# Side-chain changes in a nanobody against a VbhA antitoxin domain

The target is an antitoxin VbhA domain-containing protein from Gammaproteobacteria, and the sequence used may be one domain of it.

Target sequence: MTDTSTEAHRRACEARTWLREGYVTEAKVAELMQRISDKRGCAAANELREEMRLQWKSRREWWEGAPL

Starting nanobody: EVQLVESGGGLVQPGGSLRLSCAASGFPFKFYHMSWVRQAPGKGLEWIGRIYYDGNANYNPSLKSLVTISRDNSKNTLYLQMNSLRAEDTATYYCARPASLLSGALDIWGQGTTVTVSS

Structure prediction before any mutation:
């Protein structure tokens, strides 16, 4: 196993955690992006936002009872 | 109150240049990719390009040599630089934003600014 697959898994898990916590509305996602940007920089916030978008799109594959 | 307000349109001679601006308010502009779209009289919408949060841009291949999109996140402003304008570039120019941070579909549009290229 390579560190690349471990890192991809970590990114997916982080995004899924935020989505399960209810960060799925415009206001909540915007607040999260600002918070991550303040702590980890704008590039990190945007990287997380992109992963959240991908996991949201595929939510039926991993999130039992996912919102429509 | 999310708002996008385009400005800088007007009458310009063929071969001229023009820079359009889009003032954004009511949302955290720095996290949104933004797009420019135009509509010539009697025609459908034509996508010009998209600029990401970090300033990287993708363009309609047919327009790539004529336009440059830029942004200033500190001023919440999106720009479209147009060069070597021709009569067929006469159109209303719109800036647009995706519906949400989790969506790529454009949903929020400005009222547009009209560019007329005529001698």
């Amino acid at each position: 196993m390579t560190d690349t697959s471990t890192e991809a898994h970590r990114r997916a898990c982080e995004a899924r955690t935020w989505l399960r916590e209810g960060y799925v509305t415009e206001a909540k996602v915007a607040e999260l992006m600002q918070r991550i940007s303040d702590k980890r920089g704008c590039a990190a916030a945007n990287e997380l936002r992109e992963e959240m978008r991908l996991q949201w799109k595929s939510r039926r594959e991993w999130w039992e009872g996912a919102p429509l | 109150e999310v708002q996008l307000v385009e400005s800088g349109g007007g009458l310009v001679q063929p071969g001229g240049s023009l820079r359009l601006s889009c003032a954004a308010s009511g949302f955290p502009f720095k996290f949104y990719h933004m797009s420019w779209v135009r509509q010539a009289p009697g025609k459908g919408l034509e996508w010009i390009g998209r600029i990401y949060y970090d300033g990287n841009a993708n363009y309609n291949p047919s327009l790539k040599s004529l336009v440059t999109i830029s942004r200033d996140n500190s001023k919440n402003t999106l720009y479209l630089q147009m060069n070597s304008l021709r009569a067929e570039d006469t159109a209303t120019y719109y800036c647009a934003r995706p519906a949400s941070l989790l969506s790529g579909a454009l949903d929020i549009w400005g009222q547009g600014t009209t560019v007329t290229v005529s001698s």

The site is mostly helical. It includes the target's nonpolar Val29, Ala30, Met33, Met52 and Trp56, a loop bearing Val24, and the charged Glu26, Arg49, Arg53 and Lys57. Numbering is sequential along each chain, with no antibody scheme applied.

All structures and outcomes here are computed rather than measured, and real binding may differ. Each design makes one change to the best so far, called the incumbent.

## Phe31 to Leu

Changing Phe31 to Leu is predicted to impair binding. In CDR1, the first binding loop, Phe31 rests against target Met33, Gln34 and Ser37, while its backbone hydrogen-bonds to Arg49. The leucine variant has no reliable pose, suggesting that a smaller hydrophobic group cannot replace the ring.

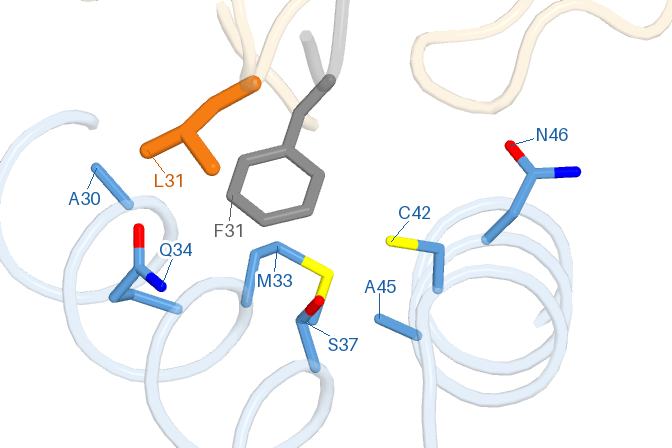
Phe31 to Leu, with the old side chain gray, the new one orange and target residues, including Met33, Gln34 and Ser37, blue. The close-ups each come from a single predicted structure, whose polar contacts are dashed; the text goes by what most predictions agree on, which may be fewer bonds.

## Tyr32 to Phe

The Tyr32 to Phe variant is predicted to be a worse binder than the incumbent. Tyr32 of CDR1 hydrogen-bonds to target Glu26, and without the hydroxyl the nanobody's placement becomes uncertain. That bond may matter in the loop's present surroundings.

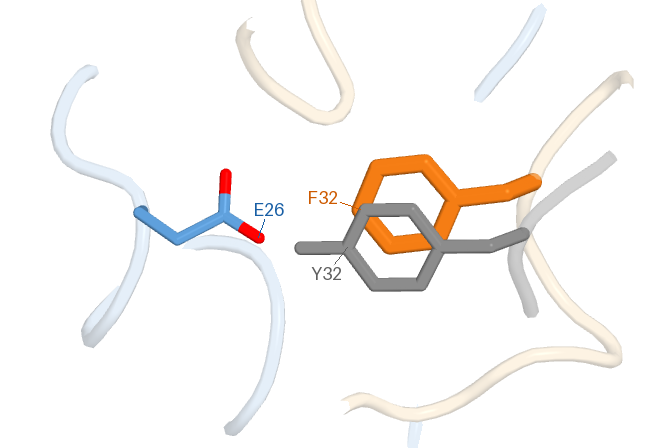
Tyr32 to Phe beside target Glu26.

## Leu101 to Val

With Leu101 changed to Val, the binder's hold is expected to loosen. This CDR3 leucine touches target Val29, Ala30 and Arg49, and its backbone bonds to Glu26. Valine yields no dependable pose, perhaps because it is too short to span that patch.

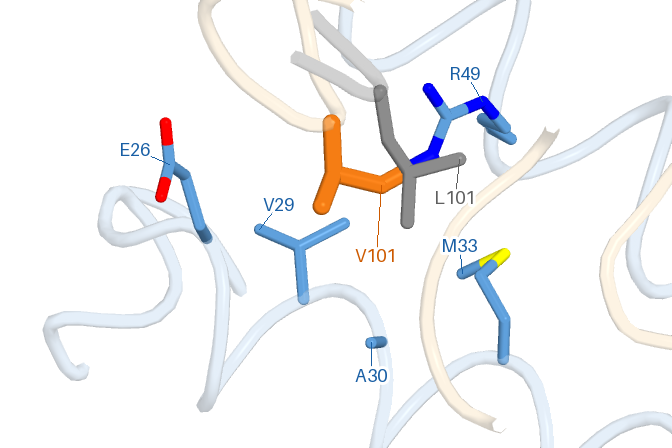
Leu101 to Val among target Glu26, Val29, Ala30 and Arg49.

## Gly104 to Asp

Gly104 to Asp pushes predicted binding upward. The CDR3 glycine has no consistent contact, whereas aspartate lies against target Arg53 and forms salt bridges with it and Lys57. Pairing a negative charge with this basic patch likely explains the gain, and the design becomes the incumbent.

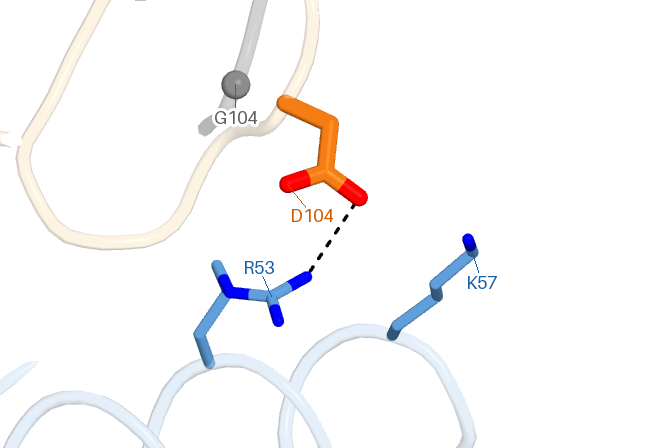
Gly104 to Asp beside target Arg53 and Lys57.

## His33 to Pro

Next to the incumbent, the His33 to Pro variant is modelled to bind better. Histidine only grazes target Glu50 and Arg53, while proline settles against Arg49. Its ring restricts the backbone and may also steady CDR1. Pro33 is carried forward with Asp104.

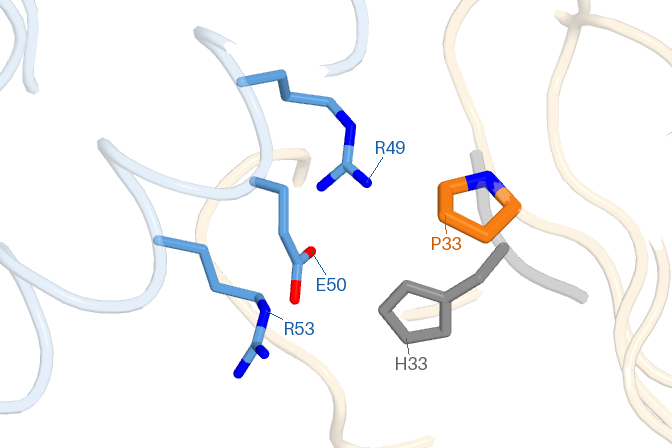
His33 to Pro near target Arg49, Glu50 and Arg53.

## Leu102 to Tyr

Built from the incumbent, the Leu102 to Tyr variant is predicted to be much the weaker binder. Leu102 of CDR3 nestles among target Val24, Val29, Met52 and Trp56. Tyrosine gives no settled pose, and its long, polar-tipped ring plausibly fits this nonpolar cluster poorly.

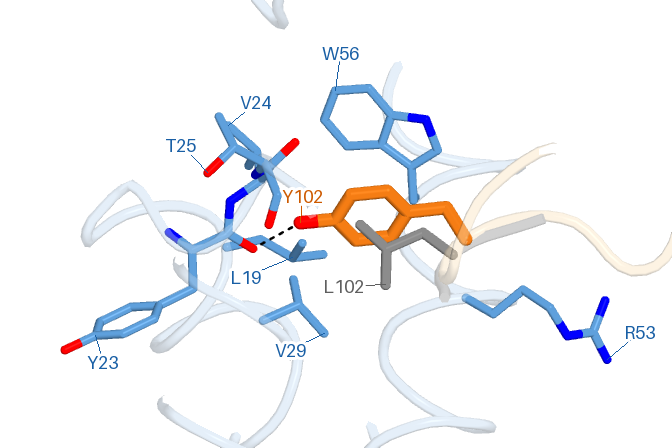
Leu102 to Tyr among target Val24, Val29 and Trp56.

## Tyr32 to Phe, with Pro33 and Asp104

Tyr32 to Phe is now predicted to improve binding greatly. Phenylalanine trades the hydrogen bond to target Glu26 for packing against the same residue. Binder Pro28 gains contact with Glu26 and Ala30, and binder Phe31 with Ala30. Meanwhile binder Tyr53 leaves target Ala43 and Asn46, and binder Leu101 loses its backbone bond to Glu26.

The same change is unfavorable in the starting sequence, so Pro33, Asp104 or both seem to permit a different seating of CDR1. This design becomes the incumbent.

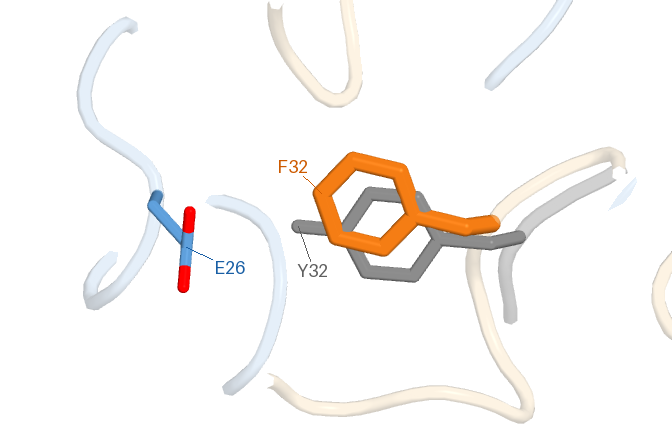
Tyr32 to Phe next to target Glu26.

## Asp54 to Asn

The Asp54 to Asn variant is computed to be a far worse binder than the incumbent. Asp54 of CDR2 lies against target Cys42 and Ala43, and its amide counterpart cannot be placed reliably. Their similar size points to charge as the cause, though no salt bridge accounts for it.

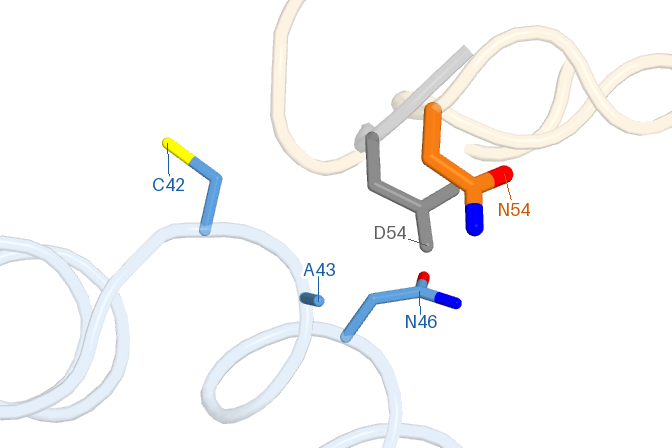
Asp54 to Asn near target Cys42, Ala43 and Asn46.

## Tyr53 to Asn

Once Tyr53 is changed to Asn, the modelled hold loosens. This CDR2 tyrosine hydrogen-bonds to target Ser37 and covers Ser37, Cys42 and Ala45. Asparagine touches only Asn46, apparently lacking the reach to keep those contacts.

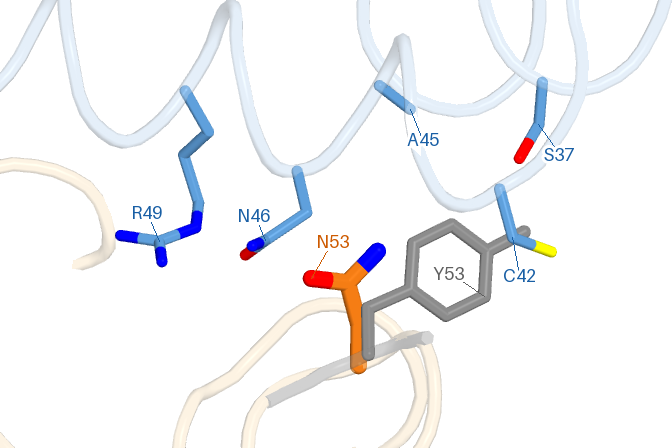
Tyr53 to Asn among target Ser37, Cys42, Ala45 and Asn46.

## Ser103 to Tyr

Ser103 to Tyr drives predicted binding sharply downward. The CDR3 serine merely brushes target Arg53, yet tyrosine leaves the complex poorly defined. Lost contact hardly explains this, but there may be too little room for a ring.

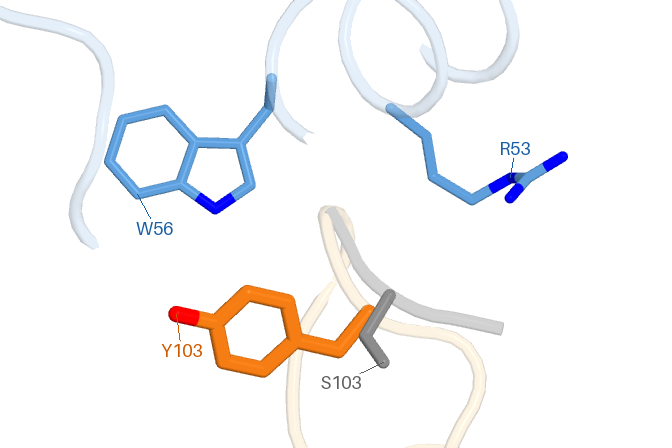
Ser103 to Tyr beside target Arg53 and Trp56.

## Leu101 to Lys

Compared with the incumbent, the Leu101 to Lys variant is expected to bind far worse. Leucine now contacts target Glu26, Val29, Ala30 and Arg49, with a backbone bond to Arg49. Lysine gives no trustworthy pose. Taken with valine, this suggests that both leucine's shape and its nonpolar character matter.

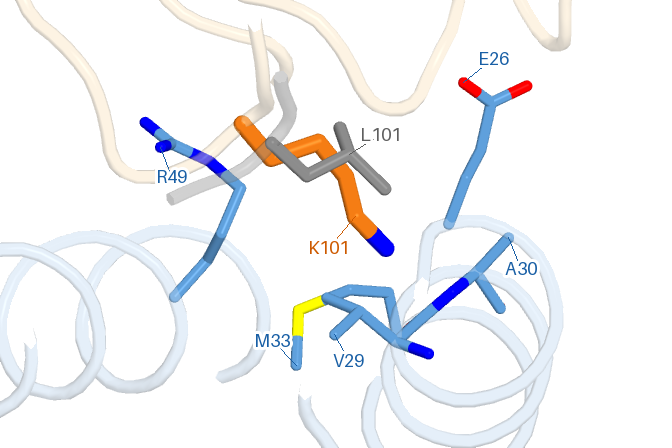
Leu101 to Lys, laid onto the earlier design's pose, near target Glu26, Val29, Ala30 and Arg49.

## Leu102 to Tyr, with Phe32

Made from the present incumbent, the Leu102 to Tyr variant is again predicted to be far weaker. Leucine touches target Val24, Val29, Met52, Trp56 and now Arg53, while tyrosine still yields no clear arrangement. The shift in CDR1 seems to leave this cluster no more accommodating.

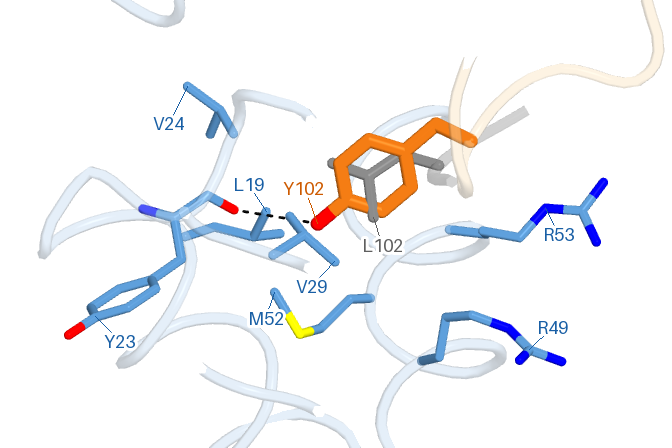
Leu102 to Tyr among target Val24, Val29, Met52 and Arg53.

## Asp54 to Leu

Asp54 to Leu is expected to impair binding severely. The contacts with target Cys42 and Ala43 give way to an uncertain pose. Since neither a polar nor a nonpolar neutral residue substitutes, the carboxylate itself may be what counts.

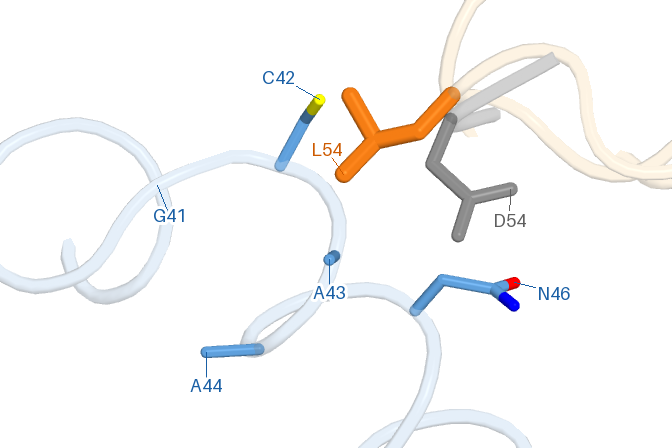
Asp54 to Leu, laid onto the earlier design's pose, near target Cys42 and Ala43.

## Pro28 to Gly

The Pro28 to Gly variant is modelled as a worse binder than the incumbent. Proline in CDR1 leans on target Glu26 and Ala30, whereas glycine scarcely reaches Glu26. Lost packing and a more flexible backbone could both contribute.

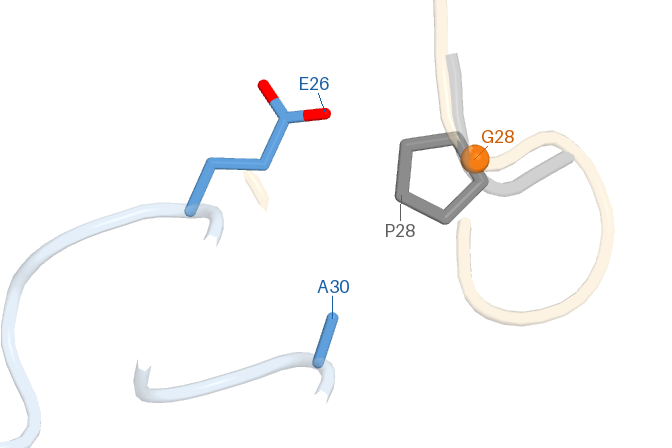
Pro28 to Gly beside target Glu26 and Ala30.

## Phe31 to Gly

With Phe31 changed to Gly, the hold is expected to loosen greatly. The ring covering target Ala30, Met33 and Gln34 is gone, and no reliable pose remains. Glycine, like leucine, could in principle keep the backbone bond to Arg49, so both results implicate the aromatic side chain.

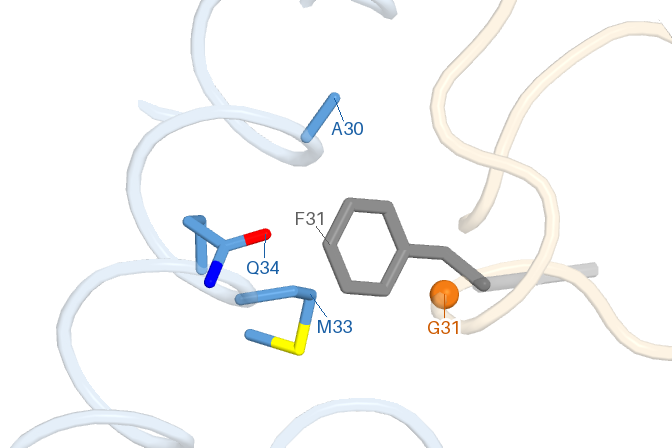
Phe31 to Gly near target Ala30, Met33 and Gln34.

## Pro33 to Tyr

Pro33 to Tyr sends computed binding steeply downward. Proline rests on target Arg49, but tyrosine finds no lasting contact. Binder Pro28 also parts from target Glu26 and Ala30, and binder Lys30 loses its hydrogen bond to Gln34. The bulky ring appears to disturb CDR1 more widely.

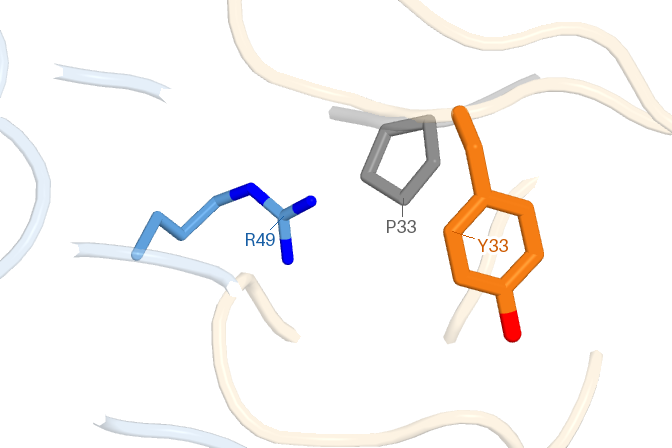
Pro33 to Tyr beside target Arg49.

## Tyr53 to Asp

Next to the incumbent, the Tyr53 to Asp variant is predicted to bind worse. Aspartate forms a salt bridge with target Arg49, and both it and binder Asp54 pick up contact with Asn46. These gains apparently fail to repay the loss of tyrosine's contacts with target Ser37, Cys42 and Ala45.

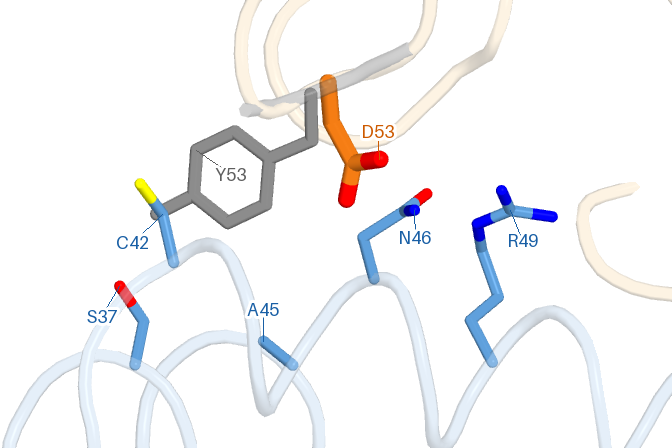
Tyr53 to Asp among target Ser37, Cys42, Asn46 and Arg49.

## Leu102 to Asp

Derived from the incumbent, the Leu102 to Asp variant is modelled as by far the weaker binder. Leucine's fit among target Val24, Val29, Met52, Arg53 and Trp56 gives way to an ill-defined complex. Aspartate offers less nonpolar surface, and burying its charge would likely be costly.

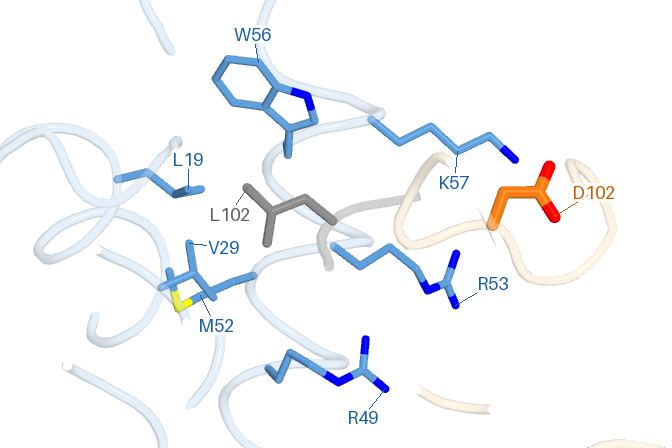
Leu102 to Asp, laid onto the earlier design's pose, near target Val29, Met52 and Trp56.

## The resulting design and the target's preferences

The best design overall combines Gly104 to Asp, His33 to Pro and Tyr32 to Phe. It is predicted to bind far better than the start, with a confidently modelled interface.

Final sequence: EVQLVESGGGLVQPGGSLRLSCAASGFPFKFFPMSWVRQAPGKGLEWIGRIYYDGNANYNPSLKSLVTISRDNSKNTLYLQMNSLRAEDTATYYCARPASLLSDALDIWGQGTTVTVSS

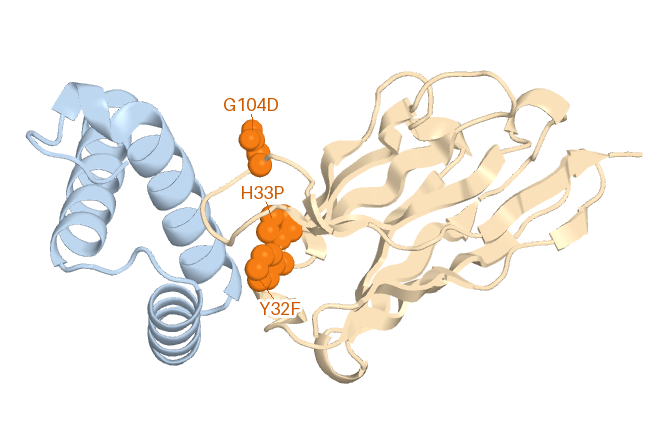
The whole final complex, with the target pale blue, the binder pale orange and side chains that differ from the start as orange spheres.

The predictions favor a nonpolar core on the binder: an aromatic ring at 31 against target Ala30, Met33 and Gln34, and leucines at 101 and 102 around target Val29. In CDR1 they favor prolines at 28 and 33, along with phenylalanine at 32 when Pro33 and Asp104 are present. Around this core they prefer tyrosine at 53 reaching target Ser37, aspartate at 54 beside target Cys42 and Ala43, and aspartate at 104, whose salt bridge to target Arg53 persists in the final design.

They disfavor smaller side chains at binder positions 28, 31, 53 and 101, tyrosine at 33, 102 or 103, a charge in place of either core leucine, and removal of the charge at 54.